# Mutating a minibinder against MoaE

The starting design is an 83-residue helical minibinder, modelled with its second and third helices against molybdenum cofactor biosynthesis protein MoaE from Nitrososphaerota. Every structure and binding outcome here comes from computation rather than experiment.

Target sequence: MSSEAKLIKDEIDIDEIVKEIAAKNHESNAIVIYVGYVKRKVDGHNVNWLSCEPHEQYALKLLNNIIDEERMDEGISCIRIYHRVGRLKPGEPISYIFVSAKNRVKAFEKARKVLERVKRESMIFKMESRDDGDFLVLGDGRRLRIK

Starting design: DVDELEEALEEIIEALKKLLKYPGHKDKKFYTAVEVLKYLFWQLLKKLAKMGSSKKIKKKAQKLADRLFEAFRKIQKAAEEED

Computed backbone of the complex, before any changes:
């Protein structure tokens, strides 16, 4: 109910989300927020854009599964995952993760775990255009040239 | 050609089936193969959707995607527990 995942075309209002989470989770005492953004340079080369292409059927399902499993830990009140889709410019946000928990230790630990799972398990395919070629961005951050 | 695309999909499905039998390994090559197969599978599904692929192949792809979804989740959990 308070937890959710969405594929989004536009940036979100982080302040509004924080207020909503706080209002709905009275036993929470900490919120950790991760915002990933499109790199401007990779390996000395300028990035032109990053394309995020979600699998039509499974991208959202996988994000919801991560939330369902990770929110079951004691002290976790809310997990929200918002991931942008389409072509993104350098410096634009890619993804947002909110974790609301009873203390800061749990909030940070869970946020890191959720982030790692999103990067490795998602079926949101990231293609990075650089001035030296096009690359598939792997879940561990490595780039595999495709052009 | 639809027949060639359907054959490529079957080869990817077989490669995924073999990979799913050996989960939990943290080798960089293993994870690279998983990510490349996910990407190729996605690209082929998009092409088949545009070309009106057979119901049999679409049903196989859907079934394998479900298994892949669960297998990736299990592989990642095992890897995280070792870290």
């Amino acid at each position: 109910m308070s937890s959710e995942a969405k594929l989004i075309k536009d940036e979100i209002d982080i302040d509004e989300i924080v207020k909503e989470i706080a209002a709905k989770n009275h036993e929470s005492n900490a919120i950790v927020i991760y915002v990933g953004y499109v790199k401007r340079k990779v390996d000395g080369h300028n990035v032109n854009w990053l394309s995020c292409e979600p699998h039509e059927q499974y991208a959202l399902k996988l994000l919801n599964n991560i939330i369902d499993e990770e929110r079951m830990d004691e002290g976790i009140s809310c997990i929200r995952i918002y991931h942008r889709v389409g072509r993104l410019k350098p410096g634009e946000p890619i993804s947002y993760i909110f974790v609301s928990a009873k203390n800061r230790v749990k909030a940070f630990e869970k946020a890191r775990k959720v982030l790692e799972r999103v990067k490795r398990e998602s079926m949101i395919f990231k293609m990075e255009s650089r001035d030296d070629g096009d690359f598939l961005v792997l879940g561990d951050g490595r780039r595999l040239r495709i052009k | 050609d639809v027949d060639e695309l359907e054959e490529a999909l079957e080869e990817i499905i077989e490669a995924l089936k073999k990979l799913l039998k050996y989960p939990g390994h943290k080798d960089k090559k293993f994870y690279t193969a998983v990510e490349v197969l996910k990407y190729l599978f996605w690209q082929l599904l998009k092409k088949l959707a545009k070309m009106g692929s057979s119901k049999k192949i679409k049903k196989k792809a859907q079934k394998l995607a479900d298994r892949l979804f669960e297998a990736f989740r299990k592989i990642q959990k095992a890897a995280e527990e070792e870290d």

On helix 2, Tyr39 rests against target Leu136, Trp42 meets target Pro54, His55 and Phe125, and Lys46 forms a salt bridge with target Glu53. On helix 3, Phe69 lies against target Lys61 and Leu62, while Gln76 and Glu80 sit by target Glu121 and Arg117, respectively.

Each trial mutates the parent sequence, the best binder design so far, and is compared with it. Residues belong to the binder unless marked as the target's.

1. Ala65→Gly, Phe69→Tyr and Gln76→Phe together are expected to help. Tyr69 keeps the old ring's contacts, reaches target Tyr58 and hydrogen-bonds to target Asn65. Gly65 only grazes target Tyr58, and Phe76 stays against target Glu121. The new hydrogen bond may contribute, but no mutation is isolated. All three enter the parent sequence.

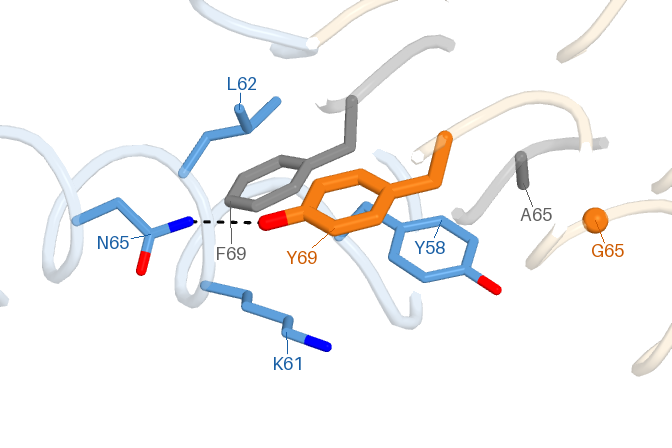
Phe69→Tyr and Ala65→Gly with target Tyr58, Lys61, Leu62 and Asn65, showing old side chains in gray, new ones in orange and target residues in blue. Only one of the repeated predictions is pictured each time, with dashes for its possible hydrogen bonds; the discussion ignores those that don't recur across predictions.

2. Tyr39→Asn is expected to hurt greatly, leaving no reliably modelled complex. Small, polar asparagine probably cannot replace the ring's hydrophobic contact with target Leu136.

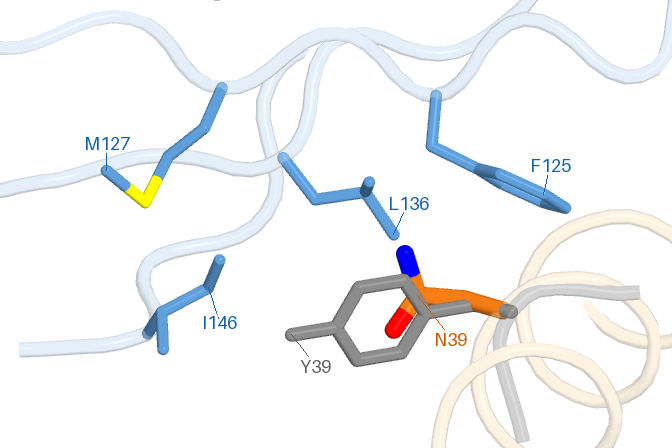
Tyr39→Asn with target Phe125, Met127, Leu136 and Ile146.

3. Lys28→Tyr, Trp42→Asn and Arg73→Asp give a far poorer predicted binder that cannot be placed with confidence. In the parent sequence, Lys28 contacts target Arg142, Trp42 covers target Glu53, His55, Phe125 and Met127, and Arg73 pairs with target Glu69. Losing the large ring and reversing a charge are both plausible causes.

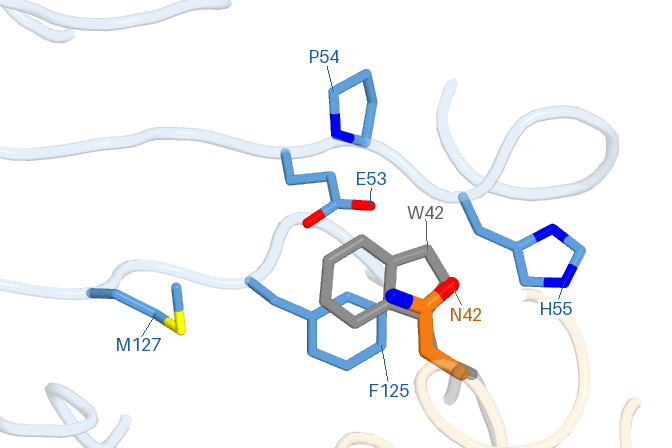
Trp42→Asn with target Glu53, Pro54, His55, Phe125 and Met127.

4. Tyr39→Phe leaves predicted affinity about the same and is not kept. The ring retains target Leu136 and also reaches target Met127 and Ile146. Set beside the asparagine result, this suggests that the ring matters and the hydroxyl is dispensable.

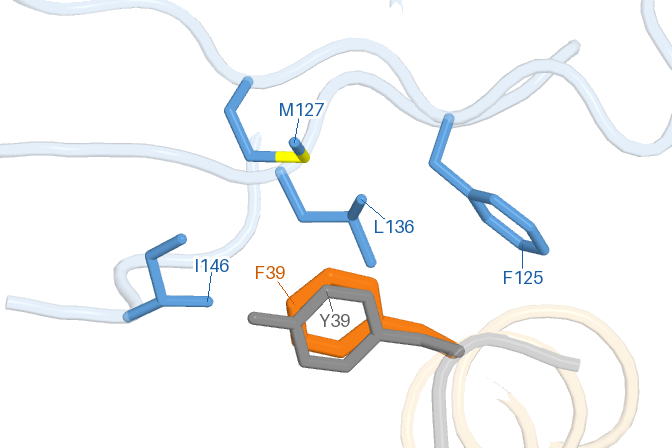
Tyr39→Phe with target Phe125, Met127, Leu136 and Ile146.

5. With Glu80→Arg, predicted affinity increases greatly. Glutamate pairs with target Lys113 but lies near the like charges of target Glu70 and Glu121. Arginine instead forms salt bridges with target Glu69 and Glu121. Turning repulsion into attraction apparently outweighs the nearby positive charge of target Arg117. Arg80 joins the parent sequence.

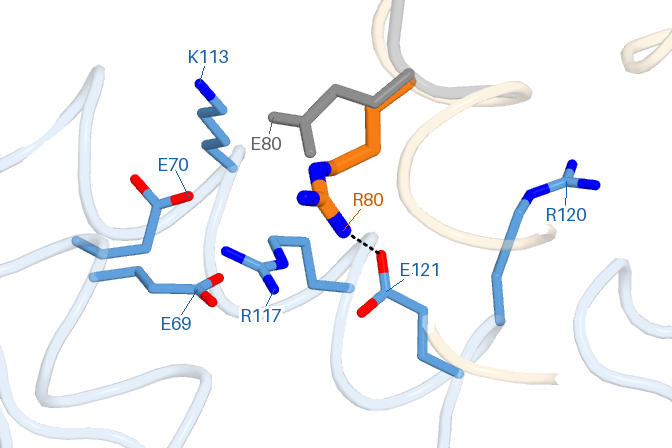
Glu80→Arg with target Glu69, Glu70, Lys113, Arg117 and Glu121.

6. The combination of Lys38→Leu and Arg80→Tyr is strongly disfavored by the calculation. Leucine still meets target Phe125 but loses lysine's hydrogen bonds to the target backbone at Arg120 and Ser122. Neutral tyrosine lies against target Glu69 and Arg117 without arginine's salt bridges. Either loss could contribute.

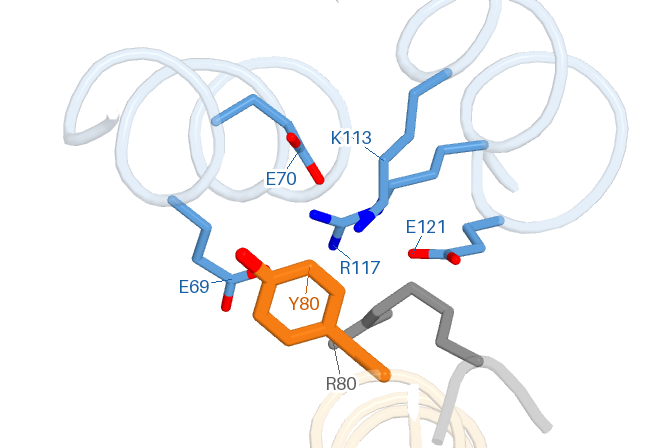
Arg80→Tyr with target Glu69, Arg117 and Glu121.

7. Tyr39→Pro, Phe76→Lys and Arg80→Leu are expected to reduce affinity sharply, and no dependable binding arrangement emerges. They remove the salt bridges of Arg80 along with rings that contact target Leu136, Glu121 and Met123. Proline may also distort helix 2, since it cannot donate a backbone hydrogen bond.

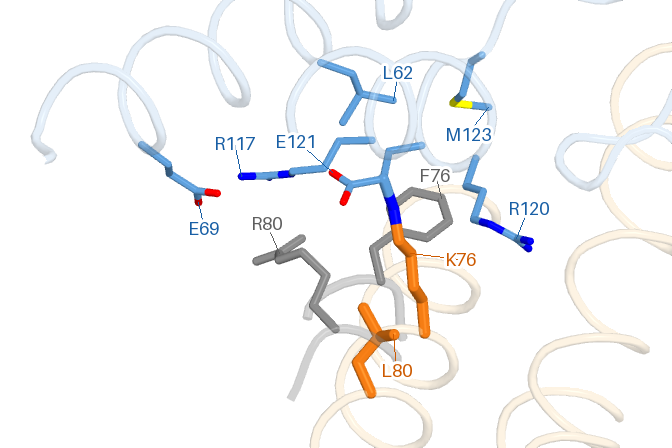
Phe76→Lys and Arg80→Leu with target Glu69, Arg117, Glu121 and Met123.

8. With Lys46→Asn and Phe72→Tyr, predicted affinity decreases steeply. Position 46 loses its faint contact with target Glu53 and Glu56, while either ring at 72 meets target Met123. Elsewhere, Phe41 loses contact with target His55, Tyr58 and Met123, suggesting a wider disturbance.

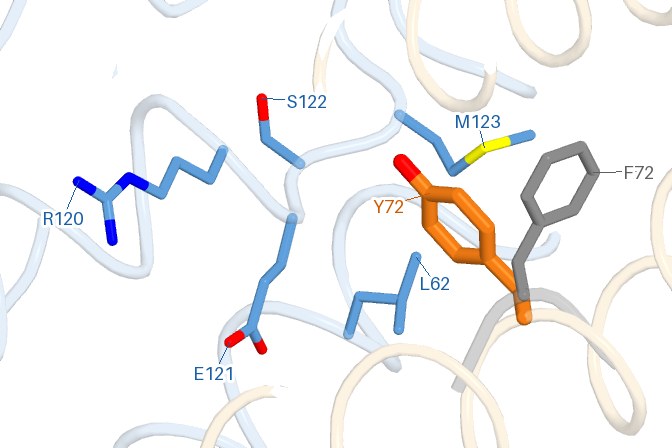
Phe72→Tyr with target Leu62, Arg120, Glu121, Ser122 and Met123.

9. Phe72→Tyr alone is expected to hurt. Tyrosine gains a hydrogen bond to the backbone of target Arg120, but Lys38 loses its own bond there, and Phe41 parts from target His55 and Tyr58. A new hydrogen bond can thus come at the expense of existing contacts. The milder decline suggests that Lys46→Asn adds to the cost in trial 8.

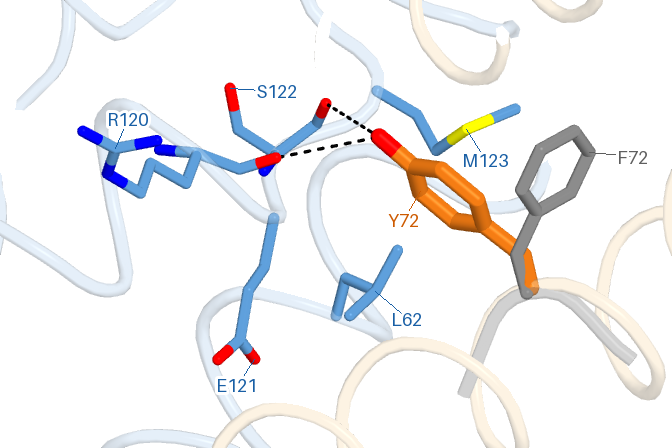
Phe72→Tyr with target Leu62 and Arg120 through Met123.

10. Tyr69→Phe, Phe76→Gln and Arg80→Glu, all returns to starting residues, make a far poorer predicted binder. Position 69 loses its hydrogen bond to target Asn65, and position 76 no longer reaches target Met123. Glu80 pairs with target Arg117 but again faces the negative charge of target Glu121. The result agrees with trials 1 and 5.

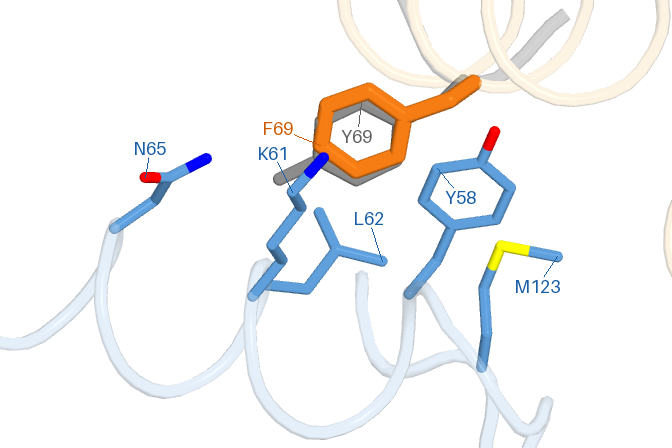
Tyr69→Phe with target Tyr58, Lys61, Leu62 and Asn65.

11. Phe41→Gln and Phe76→Met are roughly neutral in the calculation and are not adopted. Glutamine trades the ring's contacts with target His55, Tyr58 and Met123 for a light brush with target His55 and Phe125. Methionine keeps target Glu121 but loses target Met123. The contacts do not explain why these losses are tolerated.

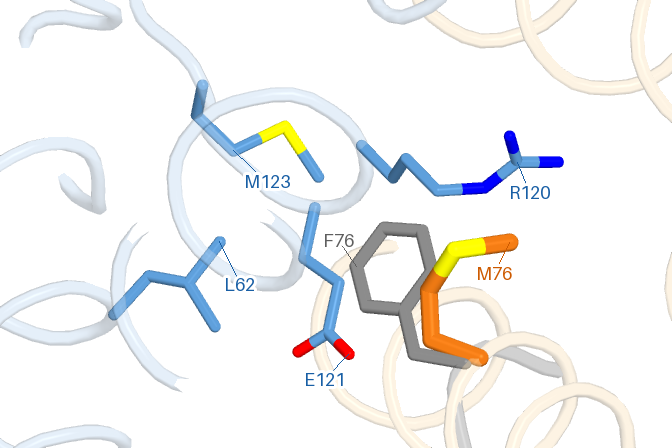
Phe76→Met with target Leu62, Arg120, Glu121 and Met123.

12. Tyr31→Met and Phe76→Ile are disfavored by the calculation. Tyr31 hydrogen-bonds to target Arg120, whereas methionine finds no lasting partner. Isoleucine keeps target Glu121 but not target Met123. Its branched shape may fit position 76 less well than phenylalanine or methionine, though the two mutations cannot be separated.

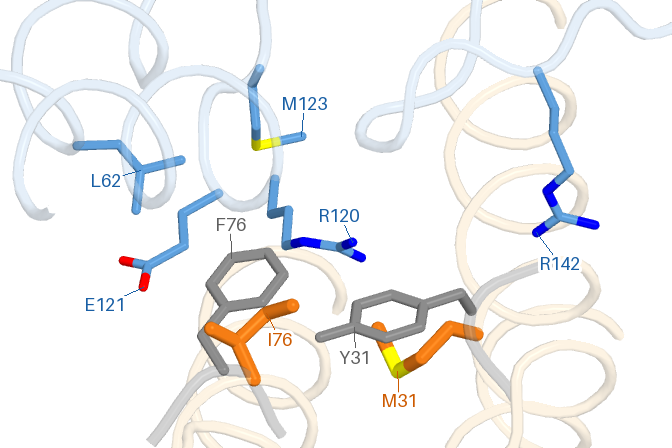
Phe76→Ile and Tyr31→Met with target Arg120, Glu121, Met123 and Arg142.

13. Tyr31→Leu and Phe41→His are expected to enhance affinity. Leucine gives up the hydrogen bond to target Arg120 and only skims the surface. Histidine stays against target Met123 and hydrogen-bonds to target His55, so a polar ring may suit this spot, although neither mutation is tested alone. Both enter the parent sequence.

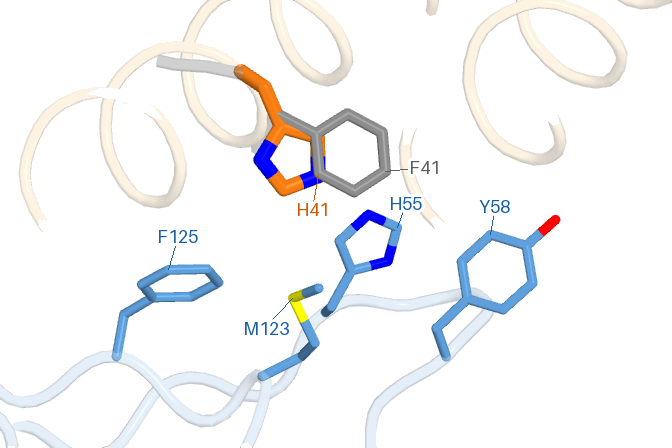
Phe41→His with target His55, Tyr58, Met123 and Phe125.

14. Phe72→Tyr, made in this new parent sequence, gives a poorer predicted binder. Both rings touch target Met123, so the contacts offer no explanation.

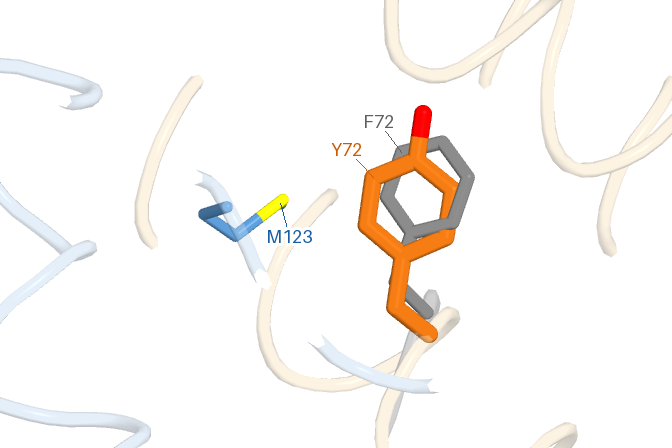
Phe72→Tyr with target Met123.

15. Lys38→Ala and Tyr39→Phe are favored by the calculation. Alanine loses the hydrogen bonds to the target backbone yet stays against target Met123 and Phe125. Phe39 extends the ring's contacts from target Leu136 to target Phe125 and Met127, and Trp42 gains a hydrogen bond to target Glu53. Since Tyr39→Phe alone is neutral in an earlier background, the smaller residue at 38 may help the helix settle against these hydrophobic side chains. Both mutations are carried forward.

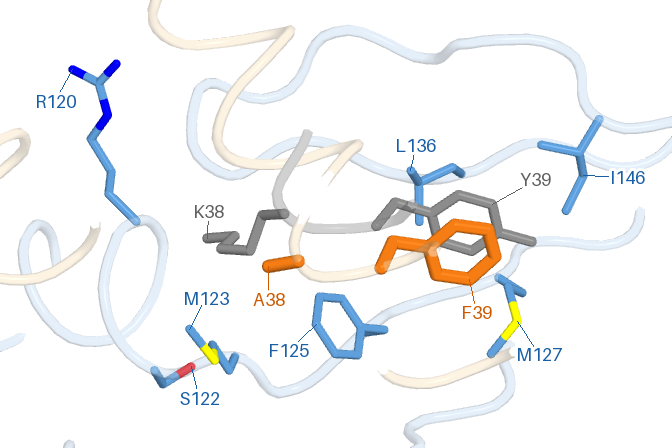
Lys38→Ala and Tyr39→Phe with target Met123, Phe125, Met127 and Leu136.

16. After Lys60→Arg, predicted affinity is essentially unchanged. The charge is conserved and neither side chain has a persistent contact with the target. The parent sequence keeps lysine.

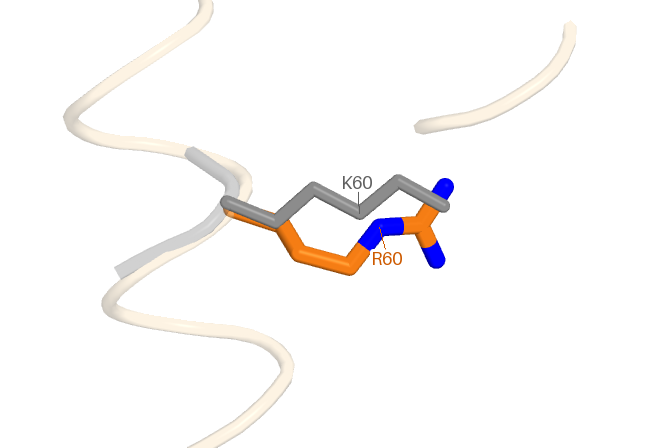
Lys60→Arg, with no target residue near enough to draw.

17. Asp1→Gly and Phe72→Tyr are expected to reduce affinity. Neither residue at position 1 engages the target. Tyr72 hydrogen-bonds to the backbone of target Arg120 but loses contact with target Leu62. Trials 9 and 14 make tyrosine the likelier cause.

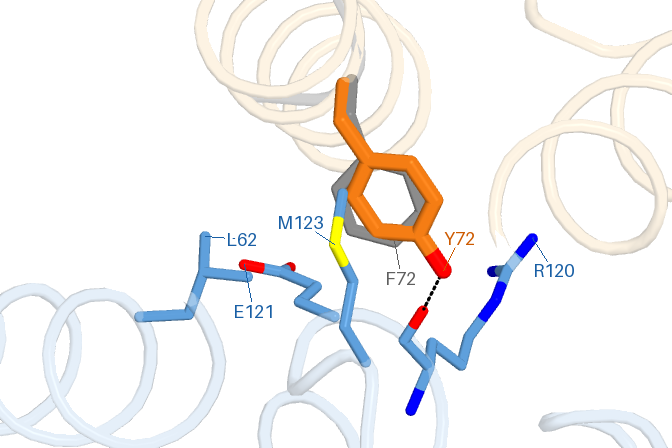
Phe72→Tyr with target Leu62, Arg120, Glu121 and Met123.

18. With His41→Lys and Phe76→Tyr, predicted affinity decreases greatly. Lysine loses the hydrogen bond to target His55 and finds no replacement, while Trp42 loses its bond to target Glu53. Tyr76 meets target Arg120 and Glu121 as phenylalanine does. The contact changes point toward helix 2, but a cost from the added hydroxyl cannot be excluded.

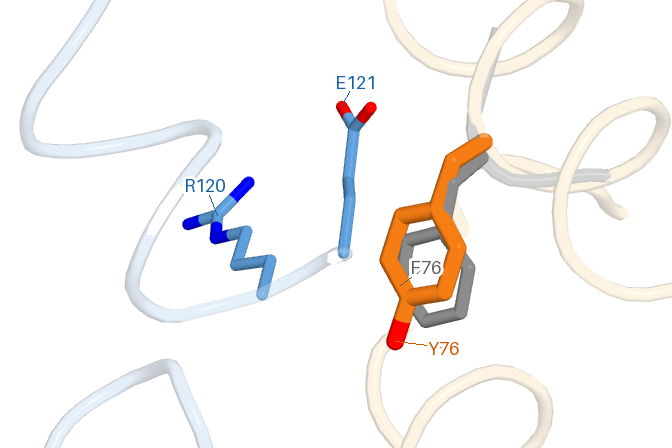
Phe76→Tyr with target Arg120 and Glu121.

The best design overall comes from trial 15 and carries Tyr31→Leu, Lys38→Ala, Tyr39→Phe, Phe41→His, Ala65→Gly, Phe69→Tyr, Gln76→Phe and Glu80→Arg. It is a far better predicted binder than the starting design, and its interface is modelled with confidence.

Final design: DVDELEEALEEIIEALKKLLKYPGHKDKKFLTAVEVLAFLHWQLLKKLAKMGSSKKIKKKAQKLGDRLYEAFRKIFKAAREED

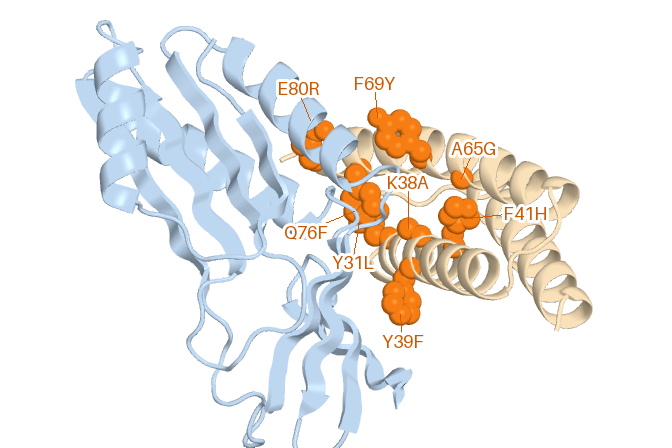
The final complex, with the target in pale blue, the binder in pale orange and side chains that differ from the start as orange spheres.

On helix 3, the predictions most clearly favor arginine at 80, where it can bridge target Glu69 and Glu121. They also prefer phenylalanine to tyrosine at 72, beside target Leu62 and Met123. Gly65, Tyr69 and Phe76 are favored as a group, supplying a backbone hydrogen bond to target Tyr58, a hydroxyl for target Asn65 and a ring against target Glu121. Methionine at 76 is tolerated alongside Gln41.

On helix 2, the predictions favor an aromatic ring at 39 against target Phe125, Met127 and Leu136, best as phenylalanine with a small alanine at 38. Histidine at 41, bonded to target His55, is favored together with Leu31. Trp42 and Lys46, both engaging target Glu53, appear worth keeping, though each is changed only in combination.

The calculation argues directly against asparagine at 39, tyrosine at 72 and glutamate at 80, and every combination that removes Arg80 is strongly disfavored. Overall, it favors rings on this target's hydrophobic patches and a positive charge between its glutamates.